An aspartate sits in a loop at one side of this binding site, placing a negative charge beside a largely hydrophobic surface. It belongs to the target, an SsgA family sporulation and cell division regulator from Streptomyces.

The target sequence was: MNGVVHVLTADVVGPHAHLARFTVHLRHLPHDPLAVHCDFLSPDGRPAVTWVFARALLEEGVHGLAGEGDVRVRAAGTHTELVLRSPSGRCVLYLRTAAVLTYLARTDTWPPAVAECVARAVDELLAGLTTAG

The starting design was a 64-residue minibinder: MKIKHRKIKIGNSSEYDIYDIETDNGTLLQIKKINGYAFAYFEDDPSAYVRISKEQLKIIEDAA

Co-folded model of the target and the binder:
């Protein structure tokens, strides 16, 4: 699959407490499955800004609080709050939690048998690093 | 065994730490850290990843 694009609406609080509504695309890319590529669209429908952050922030944040840096995610009733920080300022987004959960469900591609092989390879790697000394 | 470390930041992206690991038998493993989370996978199939702990990542960081 060449990727999944999930379209939703974000309520965004700007630097002057202005509330605006944007169309947002959450993209899942097969070559970068650990991240969410979040596109903010201009009114004409063209991508204006893209943020890339860990998918795990959404997975954990929809149920509580996740993140300690430039991207933080928090459960806020029926909405999921994203705080994005950059040198030019910060932005707070409210996404409907149901839409975030739909994105996560549609992009869940865990093949357990192969993951077990990876886990064993990691265990062997770490054992070699800690016992070689 | 060879471990290489690189950092990547793309636009407004969060910073990625990537550890490229070639084991003695030639297996190519990657570990990616993003937003404080770390995951391991074989280089040719990143969709089949496992989460690794901060303690496990520390061992990798110290070896790199």
């Amino acid at each position: 699959m060449n990727g999944v694009v999930h379209v939703l609406t974000a309520d965004v609080v700007g630097p002057h407490a202005h509330l605006a509504r944007f169309t947002v695309h959450l993209r899942h890319l097969p070559h970068d499955p650990l991240a969410v590529h979040c596109d903010f669209l201009s009114p004409d429908g063209r991508p204006a800004v893209t943020w890339v952050f860990a998918r795990a922030l959404l997975e954990e944040g929809v149920h509580g609080l996740a993140g300690e840096g430039d991207v933080r995610v928090r459960a806020a009733g029926t909405h999921t709050e994203l705080v994005l920080r950059s040198p030019s300022g910060r932005c707070v987004l409210y996404l409907r939690t149901a839409a975030v959960l739909t994105y996560l469900a549609r992009t869940d591609t865990w093949p357990p048998a192969v993951a077990e092989c990876v886990a064993r390879a990691v265990d062997e790697l770490l054992a070699g690093l800690t016992t070689a000394g | 065994m060879k471990i290489k470390h690189r950092k990547i930041k793309i636009g407004n992206s969060s910073e990625y730490d990537i550890y490229d690991i070639e084991t003695d038998n030639g297996t190519l493993l990657q570990i990616k850290k993003i937003n404080g989370y770390a995951f391991a996978y074989f280089e040719d199939d990143p969709s089949a990843y496992v989460r690794i702990s901060k303690e496990q990542l520390k061992i990798i960081e110290d070896a790199a």

All structures and outcomes here were computed, and none came from an experiment. At the start, binder K32 and Y16 met that aspartate, target D32. Other binder residues lay along the target's strand around V52 and its helical stretch from V114 to T130. Each mutant was made from the working design, the best so far, and compared with it. Every replacement was in the binder.

Y41->F with V50->I improved predicted binding. Loop residue I50 met the same target helix residues as valine, A115, V118 and A119, and its extra carbon may have filled that hydrophobic patch better. Strand residue 41 loosened against target L34. Neither replacement was tested alone, and both entered the working design.

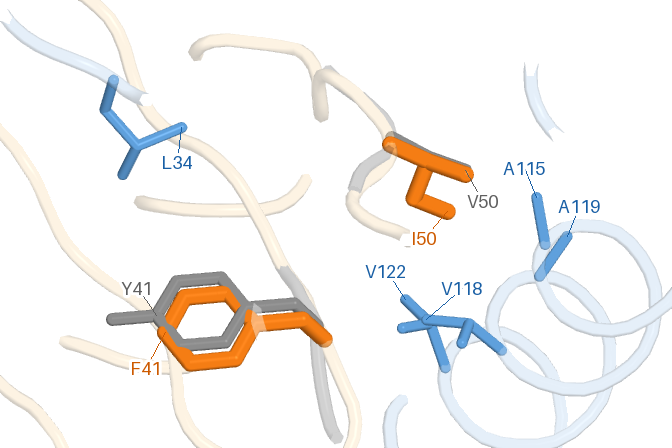
Y41->F and V50->I near target L34, A115, V118 and A119, with old side chains gray, new ones orange and target residues blue. These views use one predicted model apiece and draw its polar contacts as dashes; the discussion ignores those that don't recur across predictions.

S13->N with A48->P reduced predicted binding. Both sat in loops. N13 stayed against target W51 and added a hydrogen bond to the target V52 backbone, while P48 extended from target V114 to W110 and V118. These gains did not explain the decline.

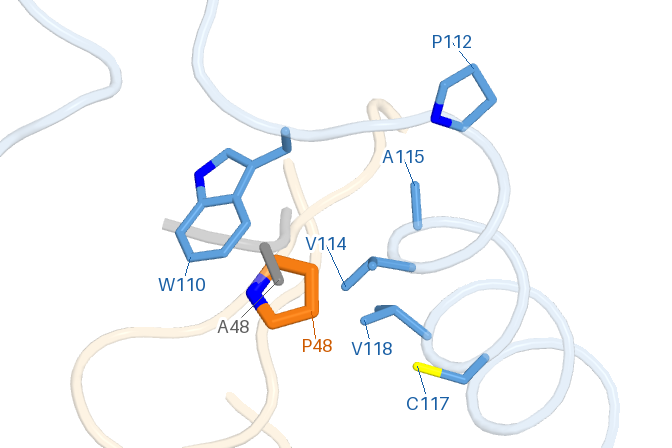
A48->P near target W110, V114 and V118.

Combining S13->N, S47->K and A48->P also reduced predicted binding. In the loop, K47 lay against target P33 and W110, where serine had only grazed P33 and T109. N13 kept target W51, and P48 met target W110, V114 and A115. Again, added contact brought no benefit.

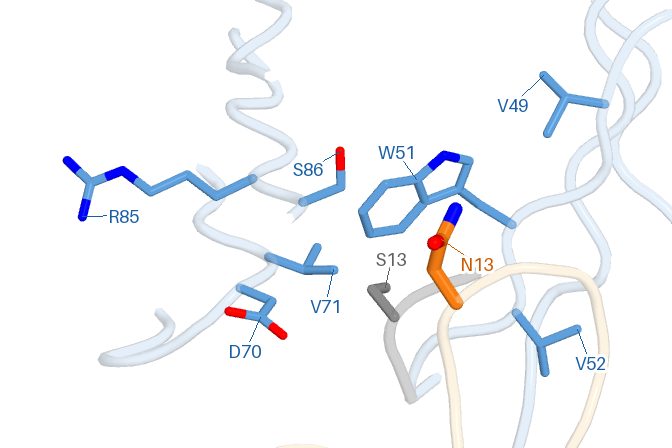
S13->N near target W51 and V52.

With N25->D and A48->P, predicted binding fell sharply. Loop residue N25 had made no steady contact, but aspartate put a negative charge near target E124, so repulsion was a plausible cause. P48 also traded target V114 for V118.

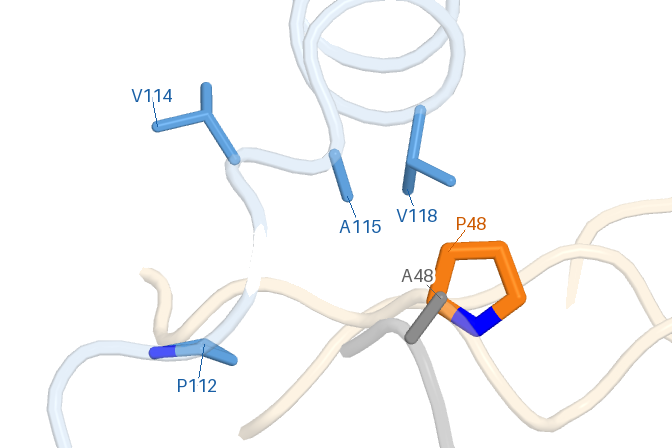
A48->P near target V114 and V118.

S13->V, F42->I and D45->F greatly reduced predicted binding. V13 added target V71 and S86, and loop residue F45 settled against target V114. On its strand, however, I42 kept only target V118, losing C117 and A121. The phenylalanine ring may have covered that helix face better.

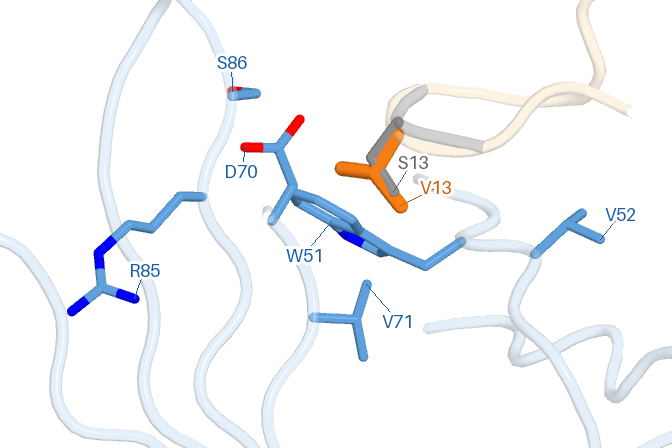
S13->V near target W51, V71 and S86.

The mutant carrying Y16->L, A40->G and Q56->D had much lower predicted binding. Leucine lacked the hydroxyl of strand residue Y16 and lost the hydrogen bond and contact with target D32. G40 scarcely reached the target and may have destabilized its own strand, while helix residue D56 remained against target L126, a poor partner for a charge.

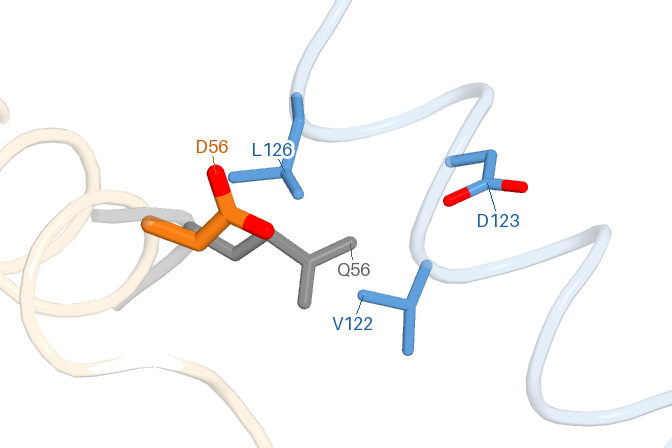
Q56->D near target D123 and L126.

N12->L, F41->W and Y49->L together reduced predicted binding steeply. Loop residue L12 added target V49, and W41 pressed closer to target L34. L49 kept target P33 but exchanged L34 for W110, hinting that tyrosine suited this target loop better.

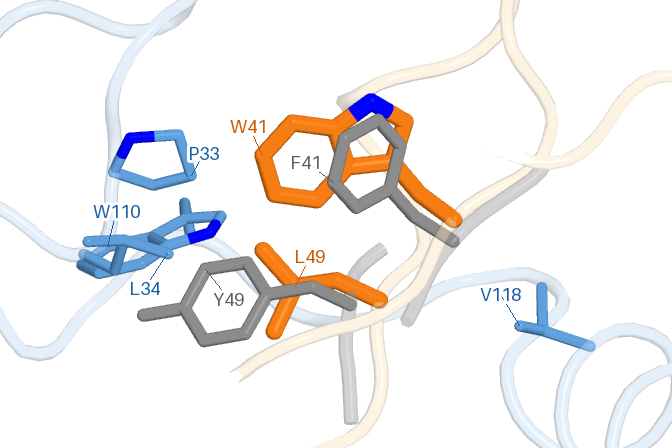
Y49->L and F41->W near target P33, L34 and W110.

After F42->I and I50->Y, predicted binding was far lower. I42 retained its helix partners this time, while Y50 shifted from target A115 toward V122. The bulky ring may have displaced the binder, since S14 lost its hydrogen bond to the target V52 backbone and Y49 left target L34.

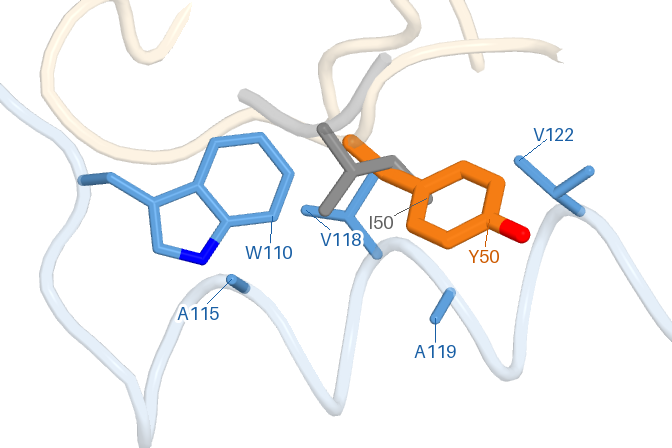
I50->Y near target A115, V118, A119 and V122.

S13->N, F41->Y and A48->P improved predicted binding, and all were carried into the working design. N13 remained beside target W51, P48 lay across target W110, V114 and A115, and binder N12 gained a backbone hydrogen bond with target T50. The same N13 and P48 had fared worse with F41, so the restored tyrosine made the difference in this setting. Its contacts did not show why, as both rings only brushed target L34 and V118.

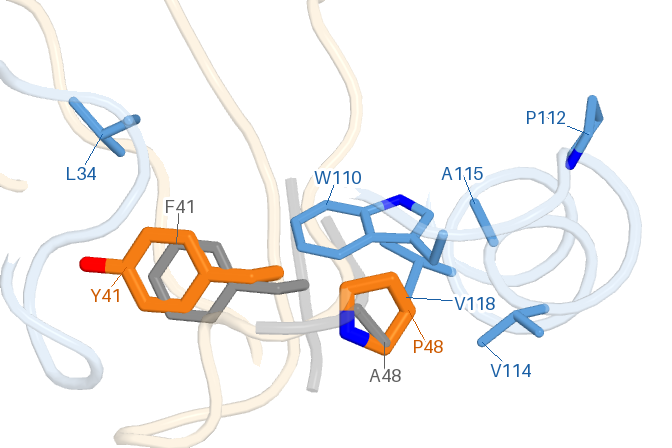
A48->P and F41->Y near target L34, W110, V114 and A115.

L29->I with K32->E reduced predicted binding. Both were strand positions, and I29 kept target A121 and L125. Glutamate turned the salt bridge with target D32 into a meeting of like charges, and binder Y16 lost its hydrogen bond there too. The charge reversal was the likelier cause.

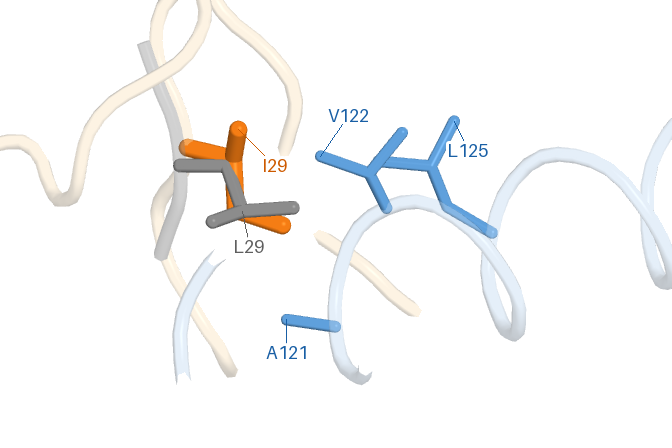
L29->I near target A121 and L125.

Y37->E and F42->L brought a large reduction in predicted binding. Strand residue Y37 had hydrogen-bonded to target E60 and covered A56. Glutamate lost both, although it found the target E68 backbone. L42 only skimmed target C117 and V118, so both sides of the interface had given up an aromatic contact.

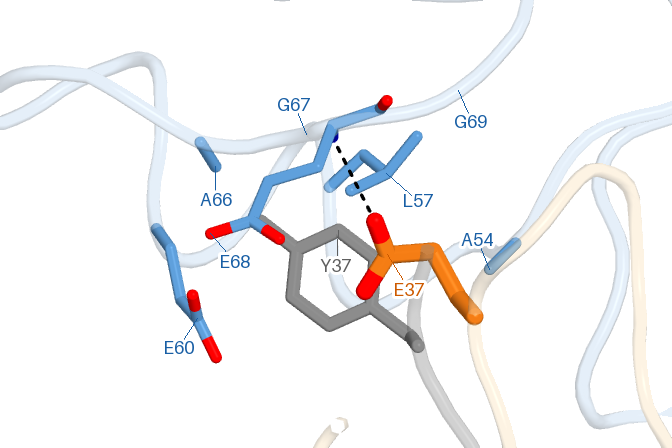
Y37->E near target A54, L57, E60 and E68.

For I34->V with Y49->N, predicted binding dropped markedly. The shorter strand residue V34 kept target A54 but lost V52 and F53. N49 gave up tyrosine's close fit with target P33, L34 and W110, along with a backbone hydrogen bond to W110. Either loss of hydrophobic surface could have mattered.

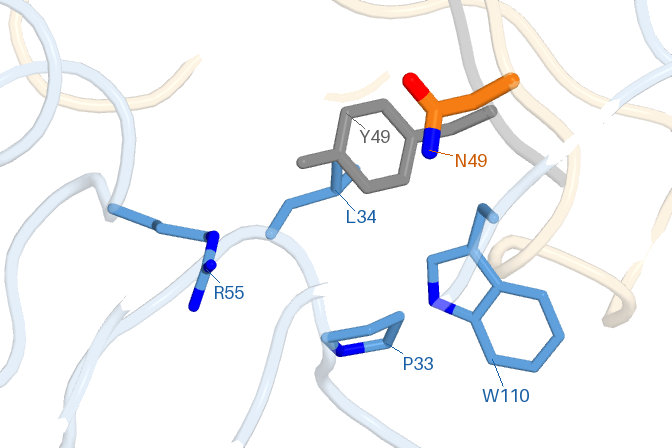
Y49->N near target P33, L34 and W110.

S47->W with P48->D strongly reduced predicted binding. W47 left target W110 for target M1, P33 and the P30 backbone. D48 lost target W110 and A115, and lay against target P112 and V114, nonpolar neighbors that offered its charge little compensation.

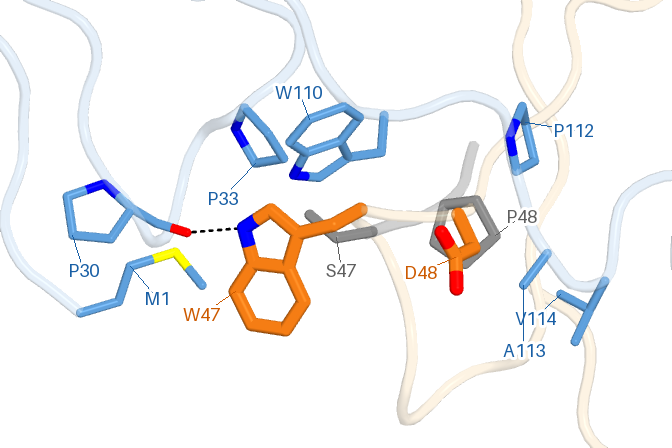
S47->W and P48->D near target P33, W110, P112 and V114.

K32->H and I50->Q left predicted binding much reduced. Histidine, usually uncharged, stayed against target L34 but lost the salt bridge to target D32. Q50 lost target V122 and set a polar amide against V118 and A119. Both plausibly contributed.

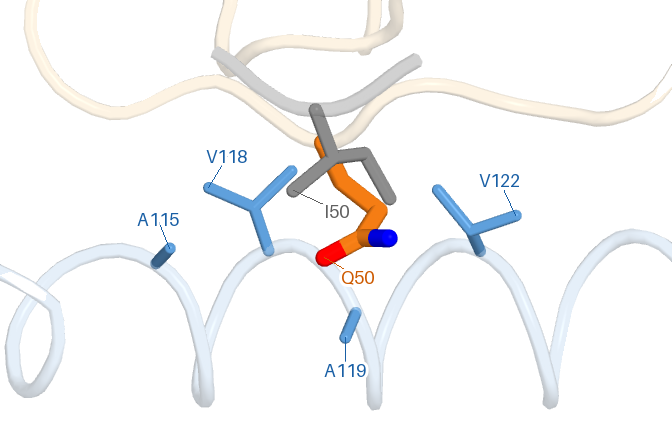
I50->Q near target V118, A119 and V122.

With A40->H and I50->V, predicted binding declined substantially. Histidine contacted target V118 and V122, which alanine had hardly reached, and may have crowded the interface, as binder K32 lost its salt bridge. V50 drew back from target A119 and V122 to A115 and V118.

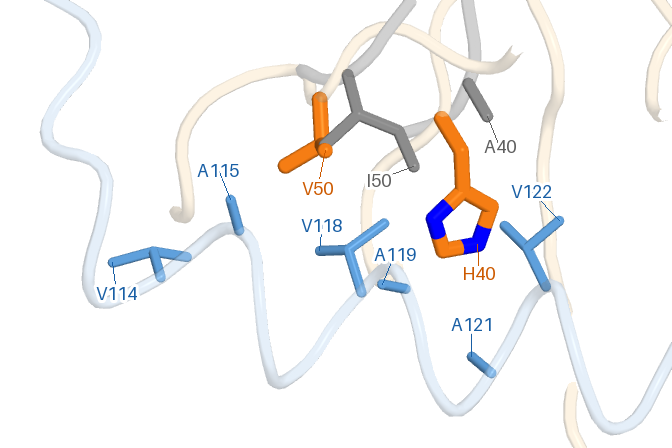
A40->H and I50->V near target A115, V118, A119 and V122.

I10->V, N12->D and S47->K reduced predicted binding considerably. Strand residue V10 kept target V52 but lost H37. D12 preserved the hydrogen bonds with target T50, and K47 added one to target H28. The contacts did not readily account for so large a drop.

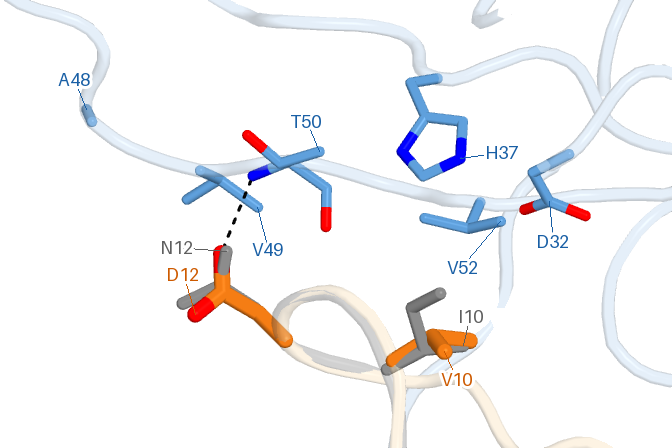
I10->V and N12->D near target H37, T50 and V52.

Under I3->V and F42->Y, predicted binding was reduced. Y42 kept the ring's partners on the target helix and added a hydrogen bond to the C117 backbone. The shorter strand residue V3 nearly lost target L129, which may have been the cost, though the new hydroxyl could not be ruled out.

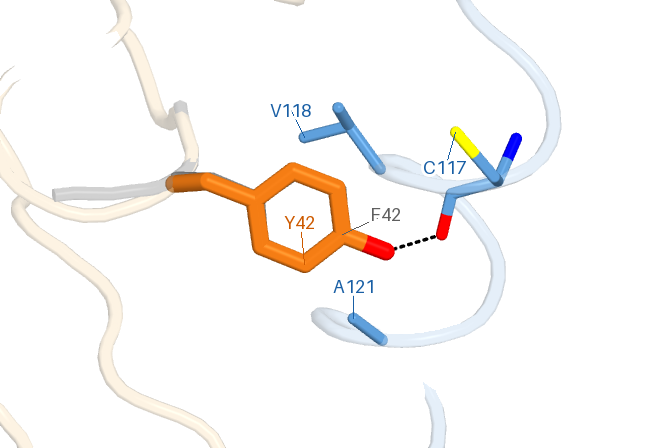
F42->Y near target C117, V118 and A121.

I10->V, T23->L and S47->K lowered predicted binding. Strand position 23, previously without steady contact, now met target A121, E124 and L125. V10 again lost target H37, and both K47 and binder P48 lost target W110. The decline was milder than when N12->D accompanied V10 and K47, suggesting that L23 helped, D12 hurt, or both.

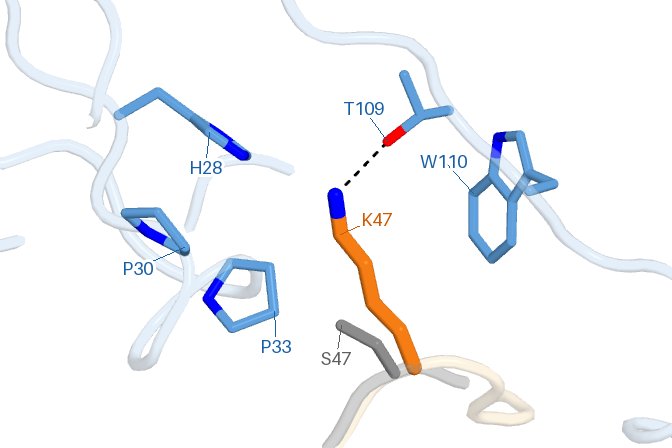
S47->K near target P33 and W110.

The best design overall carried S13->N, A48->P and V50->I, with position 41 back at its original tyrosine. Its predicted binding was improved over the start, and its modelled interface was confident.

Its sequence was: MKIKHRKIKIGNNSEYDIYDIETDNGTLLQIKKINGYAFAYFEDDPSPYIRISKEQLKIIEDAA

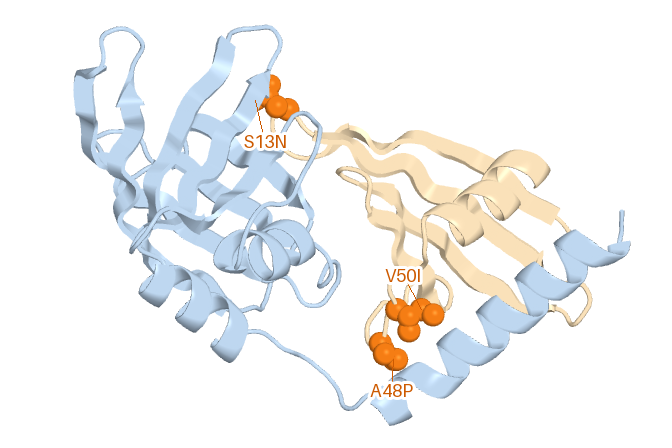
The whole final complex, with the target pale blue, the binder pale orange and side chains differing from the start as orange spheres.

The predictions favored broad hydrophobic cover of the target helix, with binder F42 over C117, V118 and A121, a medium-sized aliphatic residue such as binder I50 at V118, A119 and V122, and binder I3 reaching L129. Around target D32, they favored a positive charge and a hydrogen-bond donor, supplied by binder K32 and Y16. Binder Y49 suited target P33, L34 and W110, binder Y37 suited target L57 and E60, and binder I10 and I34 covered target V52. Binder N13 and P48 were favored in combination with Y41.

The predictions disfavored acidic side chains near target D32 or E124, polar ones against the hydrophobic helix, extra bulk at binder position 40 or a ring at 50, and trimming the hydrophobic residues already in contact. Because every mutant combined replacements, these single-position preferences remained inferences, and more contact alone often failed to improve predicted binding.